The target is a 5-bromo-4-chloroindolyl phosphate hydrolysis family protein from Enterococcus faecalis.

Target sequence: LRRYKKIVKKTYIISYNELTNKSRNLKKIEQVELGVASAKGIFKHLVKYPEAITHFSDFLYHKVPEILRASERFLSIKEDKLSTEEITLATNGILSTIRVLSESITDDYEKLVSEASEEISLSKKLVERKNG

Starting nanobody, numbered sequentially along the chain: QVQLVESGGGLVQAGGSLRLSCAASGSISSFRRMGWYRQAPGKQRELVAVISPGGGIIYADSVEGRSTISSDNAKNTVYLQLSSLKPEDTAVYYCNAKRLLDPRYRGSGNYWGQGTQVTVSS

Co-folded model of the target and the binder:
Amino acid sequence: LRRYKKIVKKTYIISYNELTNKSRNLKKIEQVELGVASAKGIFKHLVKYPEAITHFSDFLYHKVPEILRASERFLSIKEDKLSTEEITLATNGILSTIRVLSESITDDYEKLVSEASEEISLSKKLVERKNG
Amino acid sequence: QVQLVESGGGLVQAGGSLRLSCAASGSISSFRRMGWYRQAPGKQRELVAVISPGGGIIYADSVEGRSTISSDNAKNTVYLQLSSLKPEDTAVYYCNAKRLLDPRYRGSGNYWGQGTQVTVSS
């Protein structure tokens, strides 16, 4: 069951990467916010340290599915052709959402990498500094 | 440990221009992106523009076509040139920087300046 869930989440990350490569707008967001690269990094880290999965529930079940869904919606609207003011406003709103999610995913990855590095180097001192 | 100091704000008439500067206390090449956000009274802080070392740039729709973000690595400074200013551009403008992914122990890797006021009179 756990392996099945991991496989499903890897598929989502693969799809997110594929959709990002279909659009200059989505590639531009990736150049700036690194959401795809960060999502891959989080997944690789969770495979190595599966006990950390419980701390990434929001990433796995909200952020990744939502950025995938937003990316699919953006591409669907752009494929429909013309640019009216209403379509432009809708697509700009979707792009803004994708950028914010991409930024948030990357923030999660940086926190993960920083905490993993801290935990390795500080494990021996943790008791006294954390009070707890 | 990085300080960001904004400058260049002030009072300007509608239609005018301003150049905002954000000086970093360390090398800006150590950031994966830097940018500008703004917050008007009673509103949420919003993106204005961001730039990455790889050359990626994103502008908010509200300023696209009337703003230019750029960087000077030798001076560790990021600039935002605003033109055709409107009263709705009135806000406190904040510089933001996010650190490159670094396995060394550090806090959030997300740095904010204290802000510079831009006021656009009608």

All structures and binding outcomes here are computed, and none comes from an experiment.

Trial 1 mutates the binder's isoleucine 58 to phenylalanine and lysine 98 to glycine. Ile58, in CDR2, rests against target Ile29, Val32 and Arg99, while Lys98, in CDR3, forms salt bridges with target Glu103 and Asp107. Against the starting design, our baseline, the predicted outcome is a large loss. No reliable binding pose emerges. Losing the salt bridges is a plausible cause, but the two mutations cannot be judged separately.

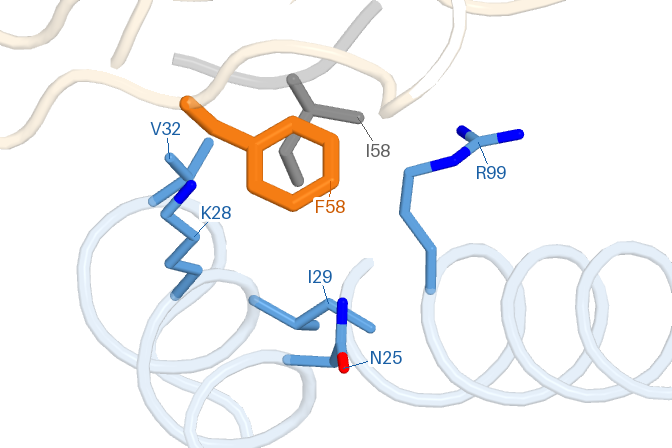
Isoleucine 58 (gray) to phenylalanine (orange), with target residues including Ile29, Val32 and Arg99 in blue. Here and below, any dashes link polar atoms that lie close in one sampled model; the text counts only contacts that most of the models share.

Trial 2 changes glycine 56 to leucine, at a CDR2 position that only grazes target Gln31 and Val32. Predicted affinity falls sharply. The variant has no dependable pose, perhaps because the loop needs glycine's small size or backbone freedom.

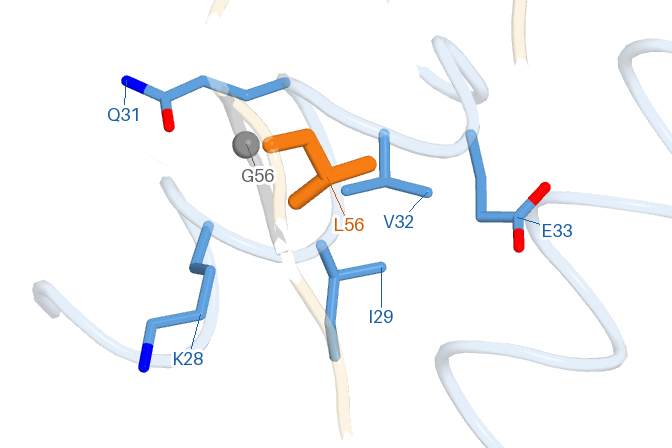
Glycine 56 to leucine, overlaid on the baseline pose near target Gln31 and Val32.

Trial 3 combines glycine 56 to tryptophan, beside target Gln31 and Val32, with lysine 98 to serine, opposite target Glu103 and Asp107. This binder is predicted to hold the target far more loosely. It cannot be placed with confidence, and either the added bulk or the missing charge could be responsible.

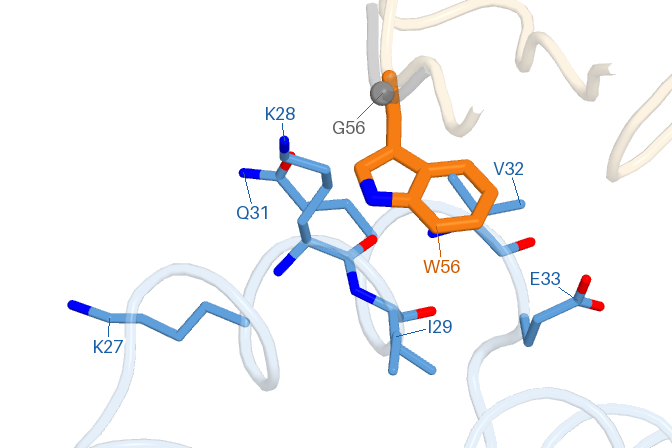
Glycine 56 to tryptophan, overlaid on the baseline pose near target Lys28, Gln31 and Val32.

Trial 4 changes arginine 33 to leucine and isoleucine 58 to valine. Arg33, in CDR1, lies against target Val32 and pairs with target Glu33 and Glu103; Ile58 touches target Ile29, Val32 and Arg99. Relative to the baseline, the computed result is a loss. Leu33 keeps only the Val32 contact, and in a shifted pose Val58 meets target Lys28 and Gln31. New hydrogen bonds appear elsewhere, but binder Arg32 loses its salt bridges to target Glu33 and Asp107, so weaker charge pairing probably outweighs them.

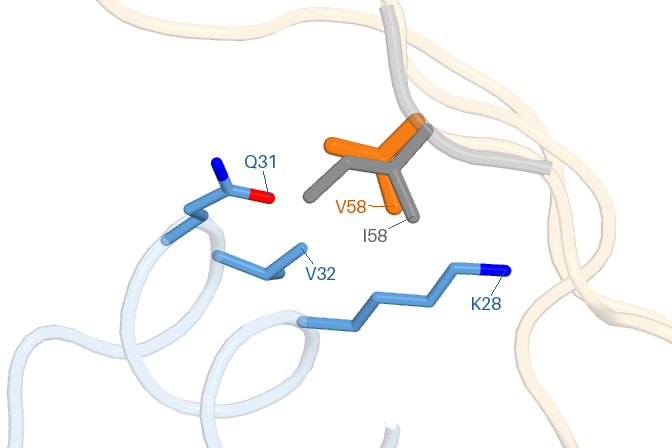
Isoleucine 58 to valine near target Lys28, Gln31 and Val32, with the baseline overlaid on the new pose.

Trial 5 changes arginine 32 to asparagine and proline 103 to alanine. Arg32, in CDR1, forms salt bridges with target Glu33, Asp107 and Glu110, and the backbone of Pro103, in CDR3, hydrogen-bonds to target Ser117. Predicted affinity drops steeply. No trustworthy pose remains. Removing a positive charge from an acidic cluster is the likelier cause, though this pair does not isolate it.

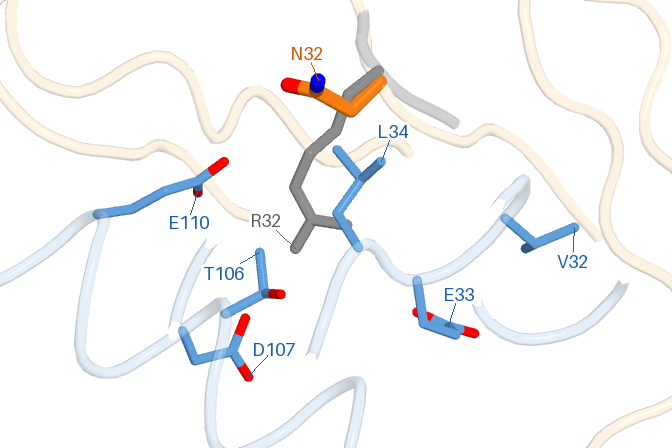
Arginine 32 to asparagine, overlaid on the baseline pose near target Glu33, Asp107 and Glu110.

Trial 6 changes tyrosine 105 to serine and arginine 106 to proline, where CDR3 just brushes target Ser114. The variant is expected to bind much like the baseline, and is not kept. Neither new residue holds a steady contact, and binder Leu101 and Pro103 let go of target Tyr109 and Ser117, respectively. Those contacts apparently contribute little.

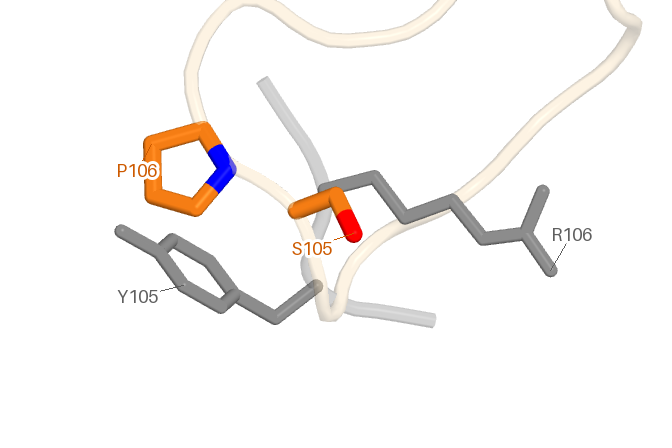
Tyrosine 105 to serine and arginine 106 to proline, with no target residue near enough to draw.

Trial 7 changes only lysine 98 to isoleucine, replacing the partner of target Glu103 and Asp107. Measured against the baseline's prediction, the outcome is a large loss. No convincing pose is found. This mutation suffices alone, probably because a branched hydrocarbon offers those carboxylates neither a charge nor a hydrogen bond.

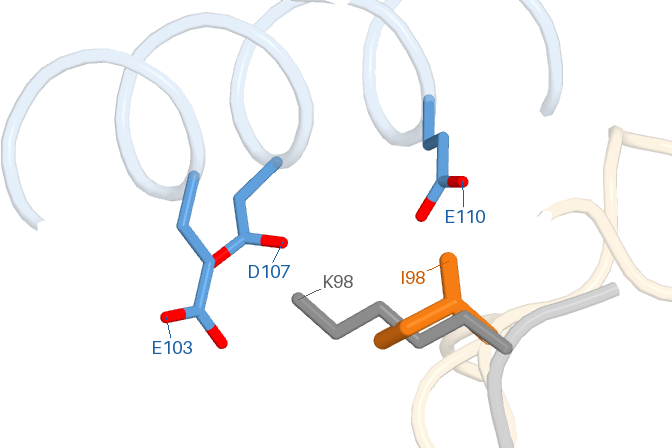
Lysine 98 to isoleucine, with target Glu103, Asp107 and Glu110.

Trial 8 changes serine 52 to tyrosine and isoleucine 58 to tyrosine. Both original CDR2 residues touch target Val32, and Ile58 also reaches target Ile29 and Arg99. Computed affinity is far lower. The binder has no well-defined placement; two aromatic rings may crowd this surface, although either might be enough.

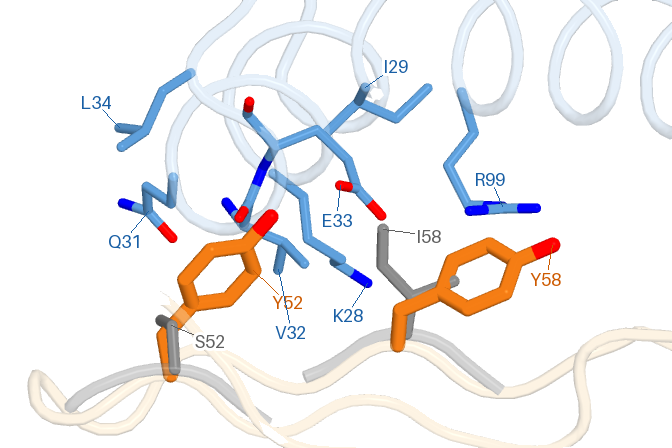
Serine 52 and isoleucine 58 to tyrosine, overlaid on the baseline pose near target Ile29, Val32 and Arg99.

Trial 9 changes arginine 32 to glutamine, amid target Glu33, Asp107 and Glu110. The binder is predicted to attach much more weakly. There is no reliable pose, which suggests that a neutral hydrogen-bonding group cannot replace arginine's charge and reach.

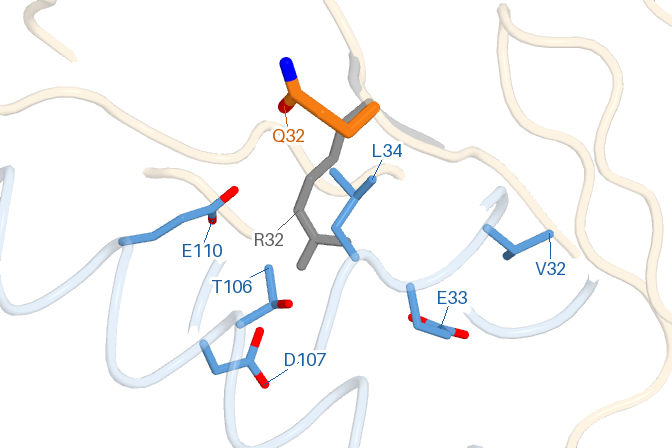
Arginine 32 to glutamine, overlaid on the baseline pose near target Glu33, Asp107 and Glu110.

Trial 10 changes arginine 32 to glutamate, facing the same acidic cluster. The modelled outcome against the baseline is a heavy loss. The pose is again unresolved. Repulsion may contribute, but the glutamine result suggests that losing arginine is already enough.

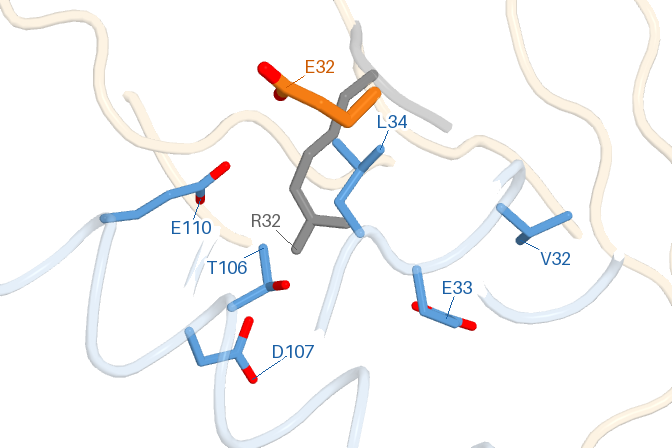
Arginine 32 to glutamate, overlaid on the baseline pose near target Glu33, Asp107 and Glu110.

Trial 11 takes tyrosine 105 to serine alone, replacing a ring that skims target Ser114. Predicted affinity is about level, and the baseline stays. Ser105 makes no lasting target contact, consistent with a position at the edge of the interface.

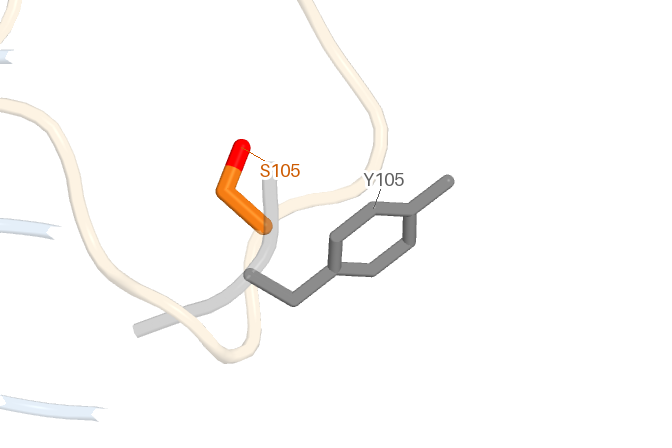
Tyrosine 105 to serine, with no target residue within drawing range.

Trial 12 changes tyrosine 105 to asparagine, at that same glancing contact with target Ser114. This variant is expected to bind about as well as the baseline, which is retained. Asn105 finds no stable partner, binder Leu101 leaves target Tyr109 and Glu110, and binder Pro103 loses its bond to target Ser117. This stretch of CDR3 seems only loosely engaged.

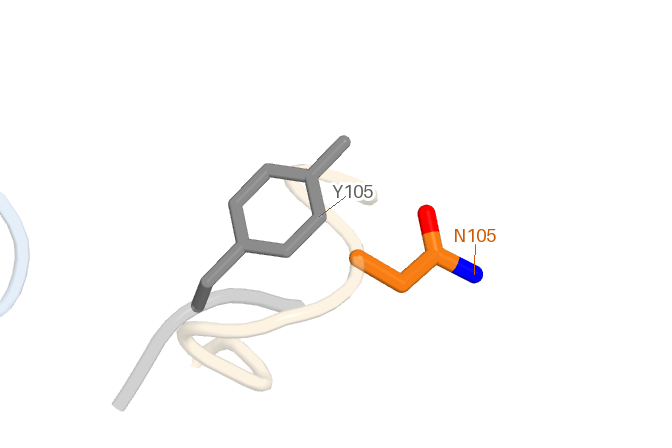
Tyrosine 105 to asparagine, with no target residue close enough to show.

Trial 13 changes aspartate 102 to threonine, at a CDR3 position with no consistent target contact. Compared with the baseline, the predicted outcome is a gain, and this variant becomes the new baseline. Thr102 settles against target Ser114 and the pose shifts. Framework Glu64 gains salt bridges to target Arg24 and Lys28, and binder Arg32 hydrogen-bonds to the backbone of target Glu103. Some packing is lost, including that of binder Ile58 against target Arg99. Removing a negative charge near an acidic helix may let the whole binder seat better.

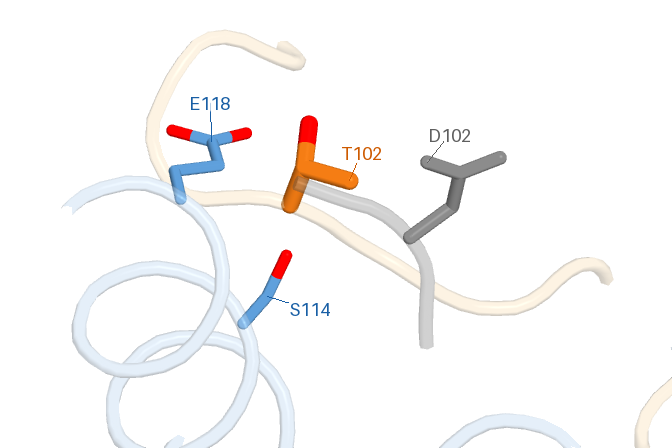
Aspartate 102 to threonine near target Ser114 and Glu118, with the earlier binder overlaid on the new pose.

Trial 14 changes isoleucine 58 to aspartate and proline 103 to histidine. In the current pose, Ile58 touches target Lys28, Ile29 and Val32, while Pro103 lies along target Lys111, Ser114 and Glu115. Predicted affinity rises, and both mutations join Thr102 in the baseline. Asp58 gives up Val32 but forms a salt bridge with target Arg99. His103 keeps proline's packing and adds hydrogen bonds to target Ser114, Glu118 and the Glu115 backbone. Framework Asp61 also gains a hydrogen bond to target Asn25. Both new side chains plausibly suit their polar surroundings, but neither can be credited alone.

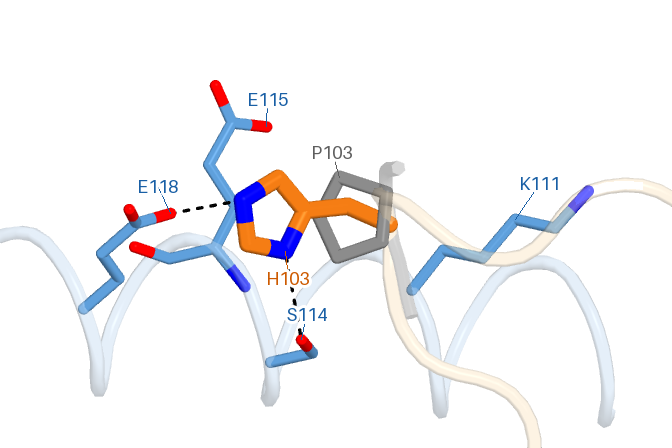
Proline 103 to histidine, with target Lys111, Ser114, Glu115 and Glu118.

Trial 15 changes leucine 100 to tyrosine and histidine 103 to tyrosine, both in CDR3. Leu100 leans on target Glu110, and His103 makes the contacts just described. The binder is predicted to hold on about as tightly as the baseline, so neither mutation is carried forward. Both tyrosines preserve the packing. Tyr103 still hydrogen-bonds to target Glu118 and, through its backbone, to target Ser114, so histidine's other hydrogen bonds may be dispensable.

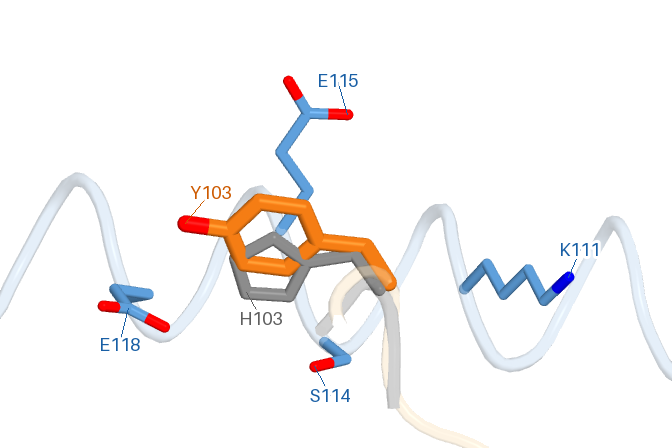
Histidine 103 to tyrosine, with target Lys111, Ser114, Glu115 and Glu118.

Trial 16 changes arginine 32 to serine. Here Arg32 bridges target Glu33, Asp107 and Glu110 and bonds to the backbone of target Glu103. The computed outcome is a large loss relative to the baseline. No credible pose survives, suggesting that the newer contacts cannot make up for this arginine.

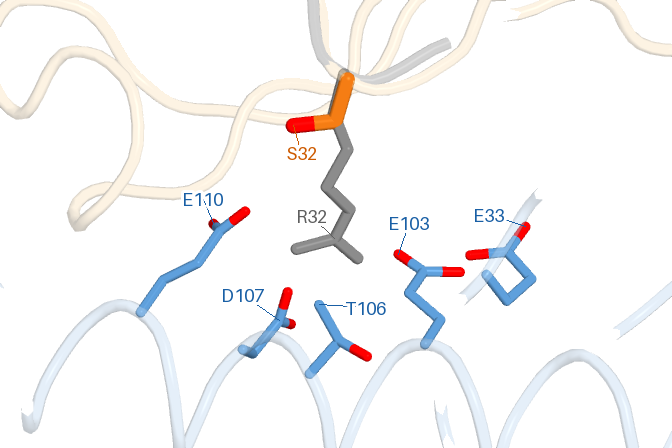
Arginine 32 to serine, overlaid on the baseline pose near target Glu33, Glu103, Asp107 and Glu110.

The best design is that of trial 14, which carries isoleucine 58 to aspartate, aspartate 102 to threonine and proline 103 to histidine. It is predicted to bind far better than the start, with a confidently modelled interface.

Final sequence: QVQLVESGGGLVQAGGSLRLSCAASGSISSFRRMGWYRQAPGKQRELVAVISPGGGIDYADSVEGRSTISSDNAKNTVYLQLSSLKPEDTAVYYCNAKRLLTHRYRGSGNYWGQGTQVTVSS

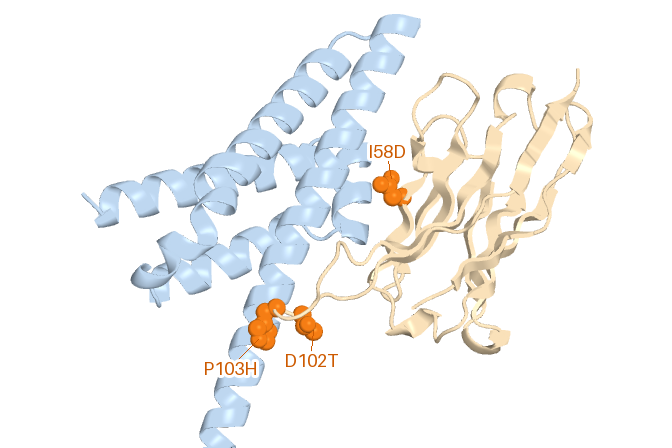
The final complex, with the target pale blue, the binder pale orange and its changed side chains as orange spheres.

The predictions favor a binder that complements the charges on this target's helices. Arg32, Arg33 and Lys98 supply positive side chains to the target's acidic patch of Glu33, Glu103, Asp107 and Glu110, and single mutations support the need for Arg32 and Lys98. The binder's acidic Asp58, Asp61 and Glu64 meet the target's basic Arg99, Arg24 and Lys28, while binder Val50 covers target Val32. In CDR3, the predictions prefer neutral threonine to aspartate at 102 and accommodate a hydrogen-bonding ring at 103; the mutations tried at 105 and 106 make little difference. They argue against removing the positive anchors, against a bulky replacement for Gly56 and, less certainly because those mutations came in pairs, against aromatic side chains at binder positions 52 and 58.